# Substitutions in an antibody Fv against the immunity repressor

The target was the immunity repressor: MDDYGKRFGDAVAAELRAQRARKRITFDALAAQTGLAKTTVLNYLNGHRDIPMPAFFDLCRALDVSPRAIFLAAQDAIEDQ

The starting Fv, numbered sequentially along its heavy (H:) and light (L:) chains, was: VH: EVQLQQSGPELVKPGASVKMSCKASGYSITNGRMHWVKQKPGQGLEWIGYIRIRKDEIKYNEKFKGKATLTSDKSSSTAYMELSSLTSEDSAVYYCARGTAFDYWGQGTLVTVSA VL: DIVMTQSPATLSVTPGDRVSLSCRASQSVDERLHWYRQKSHESPRLLIKYVTLLDSGIPSRFSGSGSGSDFTLSINSVEPEDVGVYYCQNRYQLPLTFGSGTKLEIK

The predicted pose of the binder on its target:
Amino acid sequence: MDDYGKRFGDAVAAELRAQRARKRITFDALAAQTGLAKTTVLNYLNGHRDIPMPAFFDLCRALDVSPRAIFLAAQDAIEDQ
Amino acid sequence: EVQLQQSGPELVKPGASVKMSCKASGYSITNGRMHWVKQKPGQGLEWIGYIRIRKDEIKYNEKFKGKATLTSDKSSSTAYMELSSLTSEDSAVYYCARGTAFDYWGQGTLVTVSA
Amino acid sequence: DIVMTQSPATLSVTPGDRVSLSCRASQSVDERLHWYRQKSHESPRLLIKYVTLLDSGIPSRFSGSGSGSDFTLSINSVEPEDVGVYYCQNRYQLPLTFGSGTKLEIK
């Protein structure tokens, strides 16, 4: 069985990654708006590093998406698995 | 690529039954829920119910209990809806739609109930 | 059942206009609120899920806002291809319910 926490974190990263692409916000813009290094943003959104809660909220603000919406979407995605 | 292909239009008489299909491709039909939605000509959308194959779970809008019966066949990746005791009020387009956000819809099945 | 009330019923606009479509729920639906557009003779198309999240292939001129029971879909510069009927949907509890729709048309 898969680790629930890892599956949830991967789903969160996947949704953030999708929203960035759909809203056409560059990684450079995300890094600038969050104050994170570009490589850090890439690692978070590609699932190579777990996203700390402060970074998660900063990314949501930069993408103009609700953190709650991201959690609900991620939760529903893994429940459908 | 995800697709939901529905069966063709049906012309039926009052009192009869009709069974329509929704074939899923590009994903496993056992993932998530398959929903059904009714739309009468020129009108809005009405949720009928869903089937969740993996959990053996079926939920109906109370308005459609006794009217609609949802089933599935995972070996053919197909969900079915049967409408019974048809009346003119059942004339509509019926859609299947998948998932928690209805991110994919079938093309619709037109049912026309005519004497 | 949660009643979804959309306004206006019809909205006639000129290309380039910024428009907002209203959706009110009879009780809180949290952020489990989705928006669809249905073009003439087509299936509905998901635009926005969970109030603010764009679906794949949806132009960034579309955005959503709101919370609880009061929600807005915005199009910041309407294009002719945006004509159709827009529906909001409660996904908070069964039965799932749709609003009556807002028809968007070009003058």

All structures and binding changes here were computed predictions, not measurements.

## L:D30S and L:L53Y

L:Asp30 in CDR-L1 formed a salt bridge with target Arg68, while L:Leu53 in CDR-L2 nestled among Glu15, Gln19, Val65, Ala69 and Ile70 (unprefixed residues are the target's). This variant was predicted to perform far worse than the starting design, which remained the baseline for further substitutions.

L:Ser30 made only a hydrogen bond to Arg68. L:Tyr53 hydrogen-bonded to Glu15 and Arg22 but left Val65 and Ala69, and heavy-chain contacts shifted. Lost charge pairing, a poorly fitting ring or both may have been responsible.

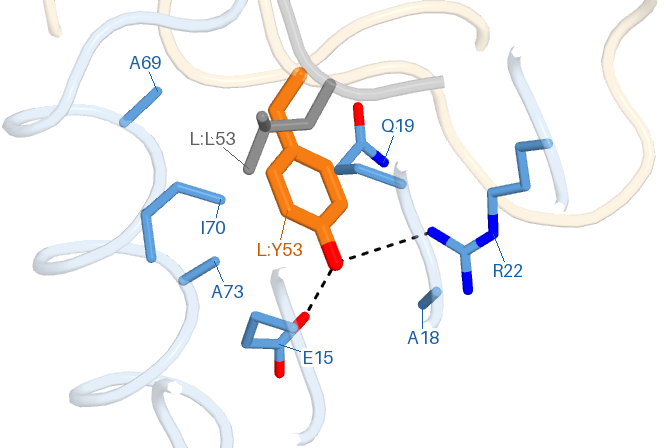
L:L53Y near Glu15, Gln19, Arg22 and Ile70, with the old side chain gray, the new one orange and target residues blue. These views use one predicted model apiece and draw its polar contacts as dashes; some don't hold up in repeat predictions, and the text doesn't count them.

## H:G99F and L:E31D

H:Gly99 in CDR-H3 grazed Asp80. L:Glu31 in CDR-L1 lay against Arg68 and hydrogen-bonded to Ser66 and the Ala69 backbone. On this prediction, the pair made binding little different, and it was set aside.

H:Phe99 rested on Asp80 and L:Asp31 paired with Arg68, perhaps offsetting the lost hydrogen bonds and a broken salt bridge between H:Arg33 and Asp80.

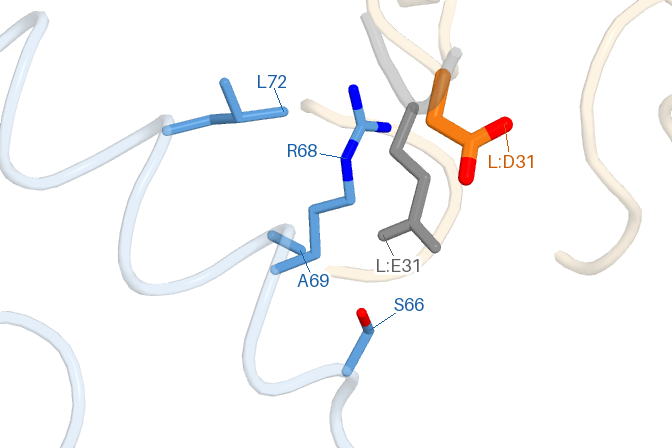
L:E31D beside Ser66, Arg68 and Ala69.

## L:D30E

This substitution lengthened L:Asp30, the acidic partner of Arg68. With it in the sequence, predicted affinity was about unchanged, and the baseline stood.

L:Glu30 only brushed Arg68, suggesting that this particular salt bridge was dispensable.

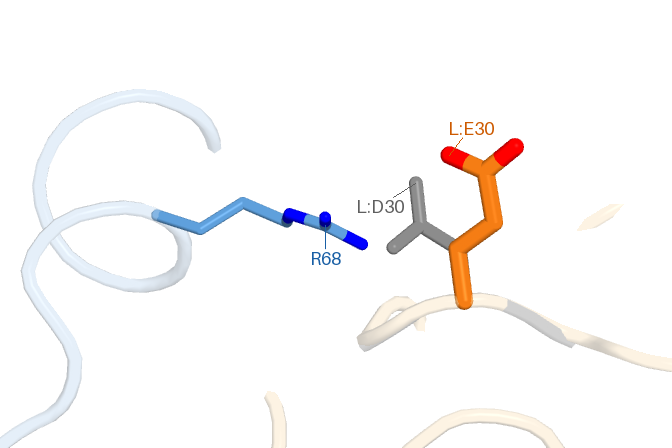
L:D30E beside Arg68.

## L:Y50N

L:Tyr50 in CDR-L2 lay along a target helix, covering Ala69, Leu72, Ala73 and Asp76 and hydrogen-bonding to the last. Asparagine produced essentially unaltered binding in the model and was not kept.

L:Asn50 reached only Ala69. Heavy-chain contacts around Glu79 and Asp80 rearranged, but they did not clearly explain this tolerance.

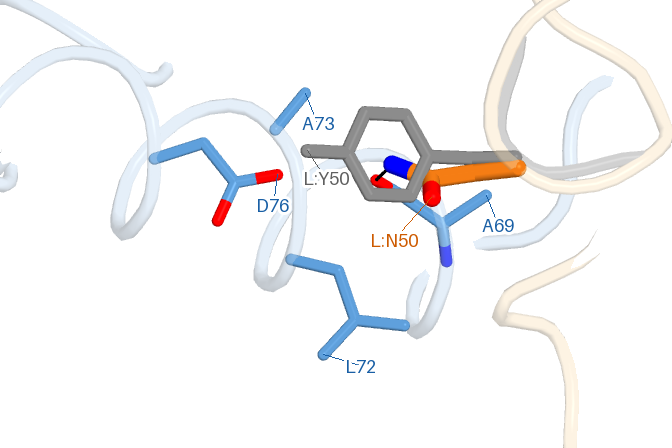
L:Y50N against Ala69, Leu72, Ala73 and Asp76.

## H:N31K and L:Y50F

H:Asn31 in CDR-H1 skimmed Asp80, and L:Tyr50 offered its hydroxyl to Asp76. The pair was predicted to leave binding about unchanged, so the baseline stayed.

H:Lys31 remained peripheral. L:Phe50 preserved the ring's packing without the hydrogen bond, which suggested that the hydroxyl contributed little.

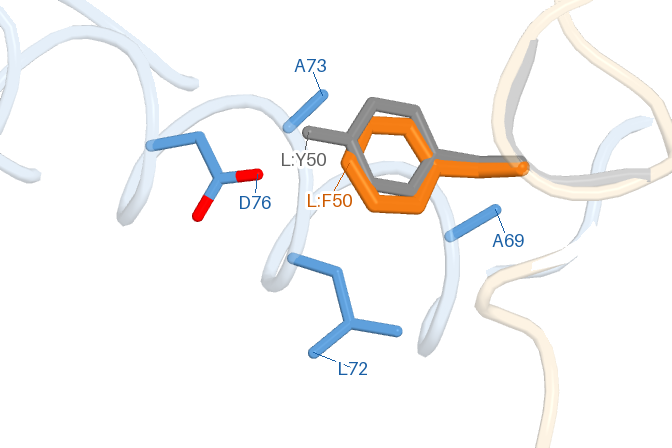
L:Y50F against Ala69, Leu72, Ala73 and Asp76.

## L:Y50S

Serine replaced the helix-covering ring of L:Tyr50. In the model, this form performed worse than the baseline and was dropped.

L:Ser50 touched only Ala69. Lost packing may have contributed, but asparagine had lost the same contacts without penalty, leaving the difference unexplained.

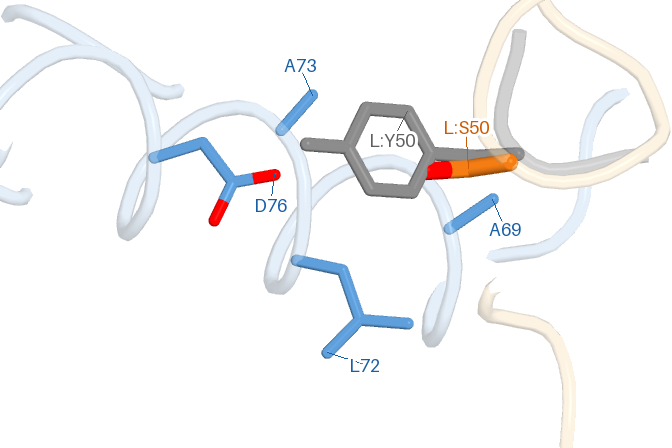
L:Y50S against Ala69, Leu72, Ala73 and Asp76.

## L:T52Y and L:S56Y

In CDR-L2, L:Thr52 hydrogen-bonded to the backbone of Ser66, in a target loop, and L:Ser56 grazed Arg22. As computed, the tyrosines made no real difference to binding, and neither was retained.

L:Tyr52 exchanged the hydrogen bond for packing on Ser66, apparently an even trade, while L:Tyr56 hardly engaged Arg22.

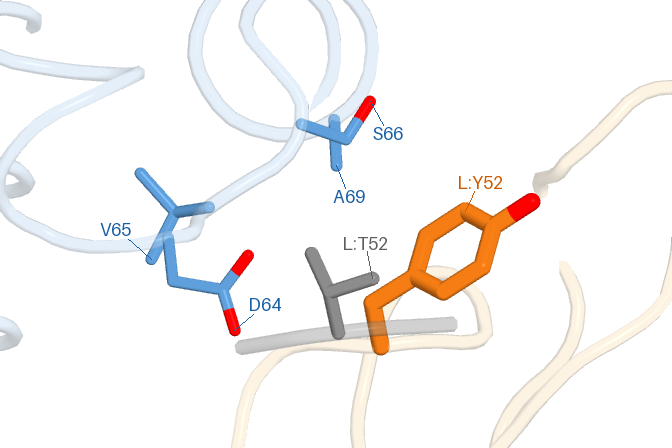
L:T52Y near Asp64, Val65, Ser66 and Ala69.

## L:T52D

An acid replaced L:Thr52 beside the Ser66 backbone. Once it was in the sequence, predicted affinity was higher, and this variant became the baseline.

L:Asp52 and L:Glu31 both formed salt bridges with Arg68, while L:Asp30 lost its own and L:Glu31 released Ser66 and Ala69. Better charge pairing around Arg68 was a plausible cause.

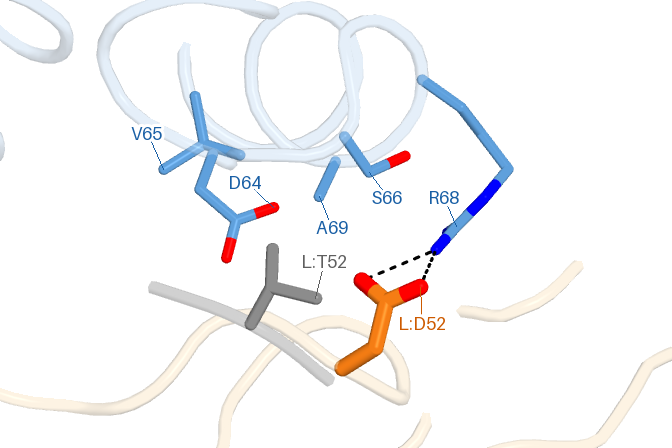
L:T52D near Val65, Ser66 and Arg68.

## L:R32D and L:Y50S

L:Arg32 in CDR-L1 hydrogen-bonded to Gln75 and paired with Asp76, on the helix that L:Tyr50 covered. Together the substitutions produced far weaker predicted binding and were discarded.

The model could not place this variant reliably, so its contacts were unknown. An acid facing Asp76 probably added repulsion, though L:Y50S had already been unfavorable alone.

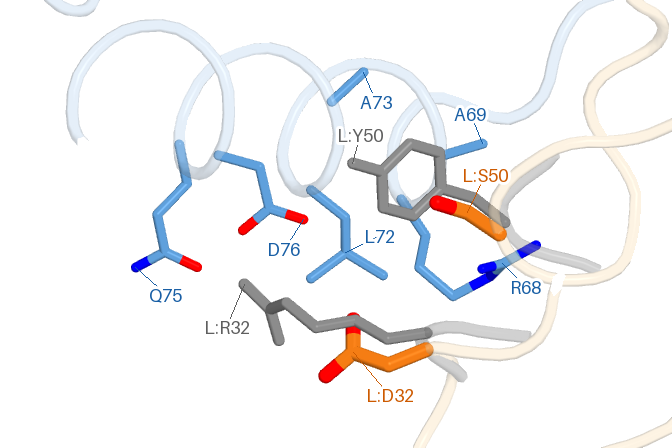
L:R32D and L:Y50S, laid onto the baseline's pose, near Leu72, Gln75 and Asp76.

## H:R33M

H:Arg33 in CDR-H1 formed salt bridges with Glu79 and Asp80. Methionine was predicted to weaken binding, so arginine stayed.

H:Met33 made only a backbone hydrogen bond to Asp80, and H:Arg52 lost its bridge to Glu79. This acidic end of the helix seemed to favor some positive charge nearby.

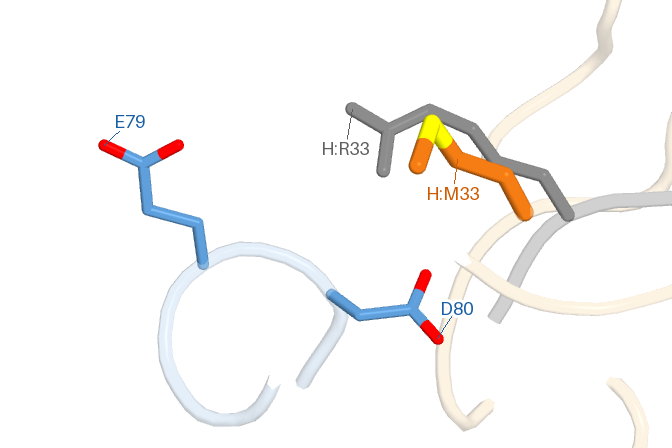
H:R33M beside Glu79 and Asp80.

## H:A101T

H:Ala101 in CDR-H3 had no persistent contact with the target. The threonine form was predicted to perform worse than the baseline and was not adopted.

H:Thr101 had none either, so contacts did not explain the result. Its branched side chain may have disturbed the loop.

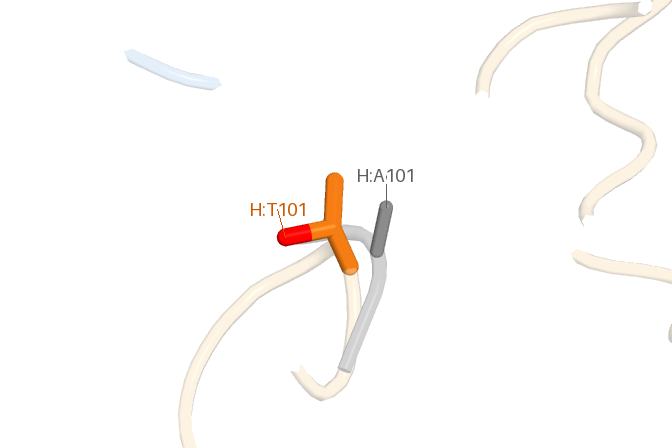
H:A101T, with no target residue close enough to draw.

## L:Y50M

A flexible side chain replaced the L:Tyr50 ring that spanned Ala69 to Asp76. On this prediction, methionine made binding weaker, and tyrosine stayed.

L:Met50 held Ala69 and Leu72 but lost Ala73 and Asp76. Hydrophobicity alone seemed insufficient, although the tolerance of asparagine on the earlier baseline argued against a simple packing rule.

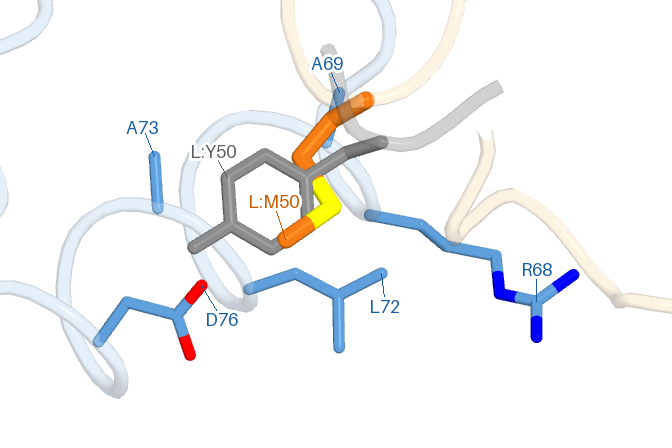
L:Y50M against Ala69, Leu72, Ala73 and Asp76.

## L:D52E

This substitution extended L:Asp52, then paired with Arg68, by one methylene. With glutamate in place, expected affinity was lower, so aspartate remained.

L:Glu52 lay against Val65, Ser66 and Ala69 and hydrogen-bonded to the Ser66 backbone, giving up Arg68. Side-chain length apparently mattered even at equal charge.

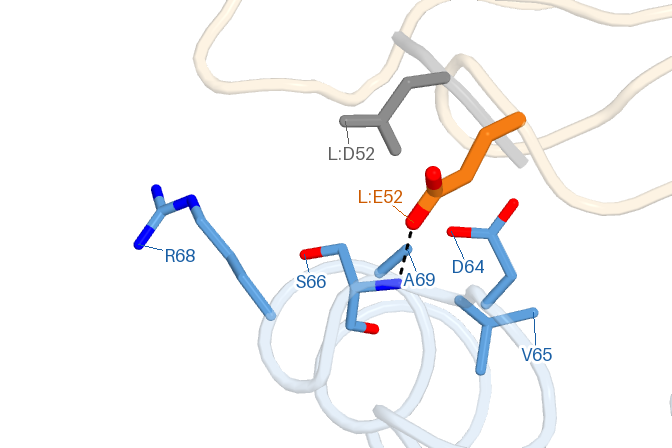
L:D52E near Val65, Ser66, Arg68 and Ala69.

## L:L53Q and L:L54P

In this baseline, L:Leu53 sat on Val65, Ala69 and Ile70, and its CDR-L2 neighbor L:Leu54 leaned on Arg22. The pair produced much weaker modelled binding and was rejected.

L:Gln53 lost Ile70, and L:Pro54 made no lasting contact. A polar amide probably suited the hydrophobic patch poorly, and proline may have distorted the loop, but their effects could not be separated.

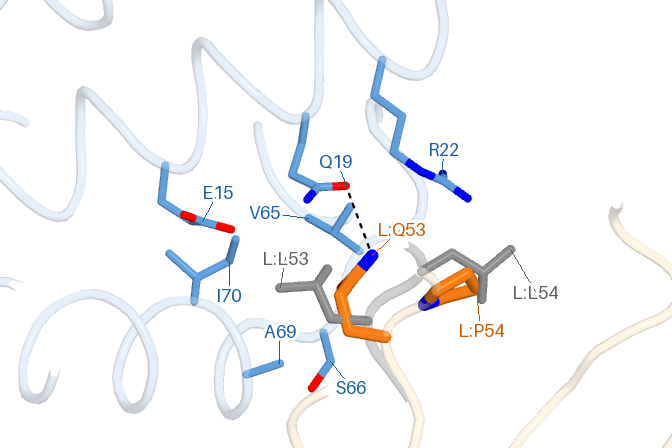
L:L53Q and L:L54P near Arg22, Val65, Ala69 and Ile70.

## H:R52F and L:R91D

H:Arg52 in CDR-H2 paired with Glu79 and hydrogen-bonded to the backbone from Glu79 to Gln81. L:Arg91 in CDR-L3 had no stable target contact. The substitutions were predicted to strengthen binding, and both entered the baseline.

The new contacts offered little explanation: H:Phe52 merely brushed Glu79 and Asp80, and L:Asp91 sat near the like-charged Asp76. Elsewhere, L:Asp30 regained its bridge to Arg68 and L:Glu31 traded its own for its earlier hydrogen bonds, while H:Arg33 lost its bridge to Asp80. The benefit may have been indirect, and neither substitution could be credited alone.

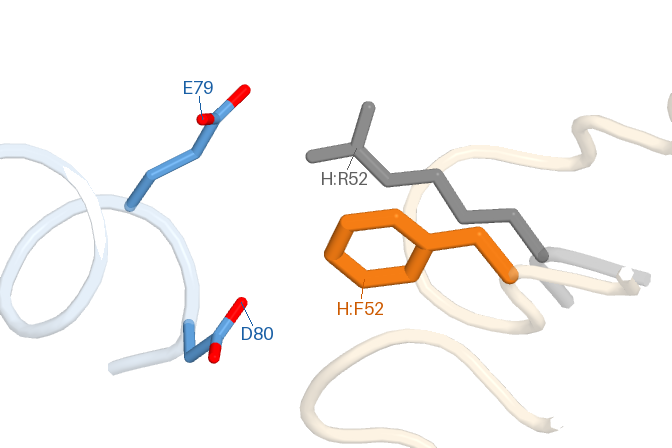
H:R52F beside Glu79 and Asp80, with the old binder laid onto the new pose.

## L:E31Y

L:Glu31 again rested on Arg68 and hydrogen-bonded to Ser66 and the Ala69 backbone. The tyrosine form was predicted to outperform the baseline and replaced it.

L:Tyr31 packed against those same residues, and L:Asp52 gained packing and a hydrogen bond with Ser66. The ring probably covered this junction of loop and helix better than either acid had.

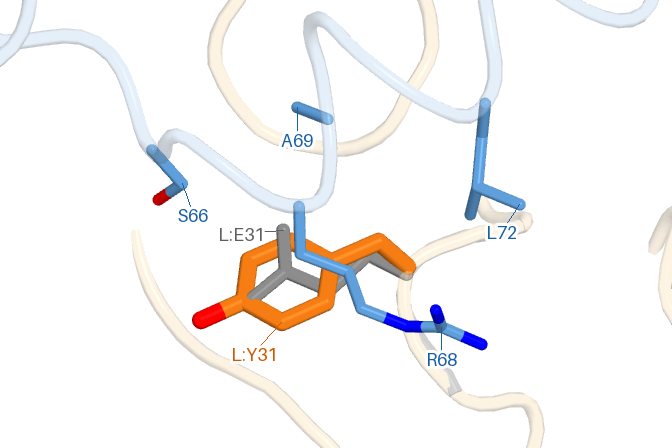
L:E31Y against Ser66, Arg68 and Ala69.

## H:N31V and L:L53N

H:Asn31 lightly touched Asp80, while L:Leu53 filled the space among Glu15, Gln19, Val65, Ala69 and Ile70. As modelled, the pair made binding far weaker, and the baseline held.

H:Val31 packed against Asp80, but L:Asn53 lost Val65 and Ile70 and scarcely reached the others. Vacating that hydrophobic patch was the likelier cause, though it was not tested alone.

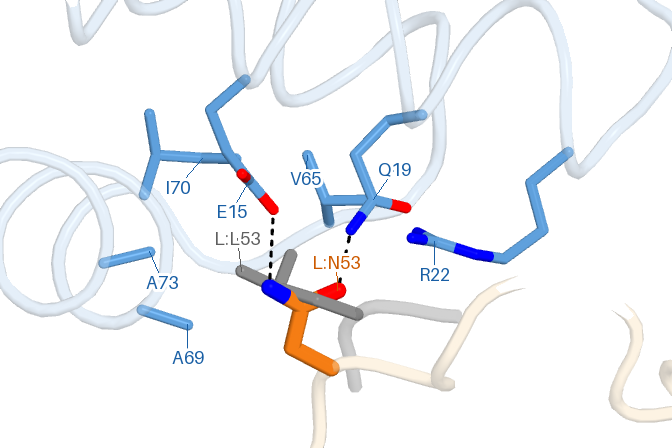
L:L53N near Glu15, Gln19, Val65, Ala69 and Ile70.

## The resulting design

The best design carried L:T52D, H:R52F, L:R91D and L:E31Y, and was predicted to bind far better than the start, with a confidently modelled interface.

Its sequence was: VH: EVQLQQSGPELVKPGASVKMSCKASGYSITNGRMHWVKQKPGQGLEWIGYIFIRKDEIKYNEKFKGKATLTSDKSSSTAYMELSSLTSEDSAVYYCARGTAFDYWGQGTLVTVSA VL: DIVMTQSPATLSVTPGDRVSLSCRASQSVDYRLHWYRQKSHESPRLLIKYVDLLDSGIPSRFSGSGSGSDFTLSINSVEPEDVGVYYCQNDYQLPLTFGSGTKLEIK

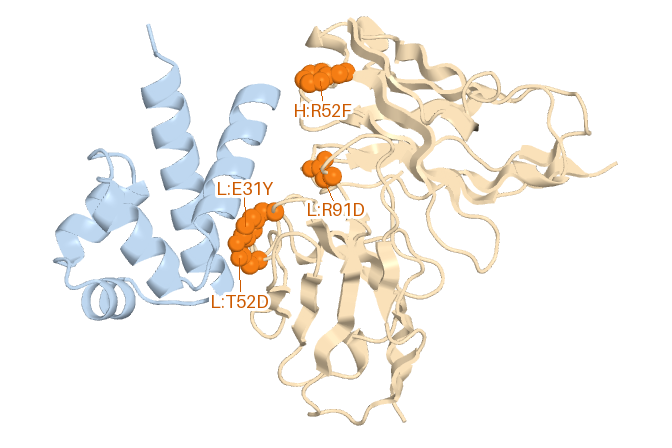
The final complex, with the target pale blue, the binder pale orange and substituted side chains as orange spheres.

## What the predictions favored

The predictions favored an interface carried mainly by CDR-L1 and CDR-L2. Around Ser66 and Arg68, the clearest preferences were for an aromatic ring, L:Tyr31, and a short acid, L:Asp52, which finally engaged Val65 and Ser66 while L:Asp30 paired with Arg68. Aliphatic L:Leu53 covered Val65, Ala69 and Ile70, with L:Leu54 against Arg22 and Lys23. L:Tyr50 lay along the helix, where phenylalanine and asparagine were also tolerated.

Target acids generally met basic partners: L:Arg32 at Asp76, framework L:Lys49 at Glu15, and H:Lys55 at Glu79, with H:Arg54 holding the nearby backbone. Yet H:Arg52 and L:Arg91 were better replaced together, so more positive charge was not always favored.

The predictions argued against serine or methionine in place of L:Tyr50, glutamate for L:Asp52, methionine for H:Arg33 and threonine for H:Ala101. The largest predicted losses came when L:Leu53 was replaced or the charge of L:Arg32 reversed, although always alongside a second substitution.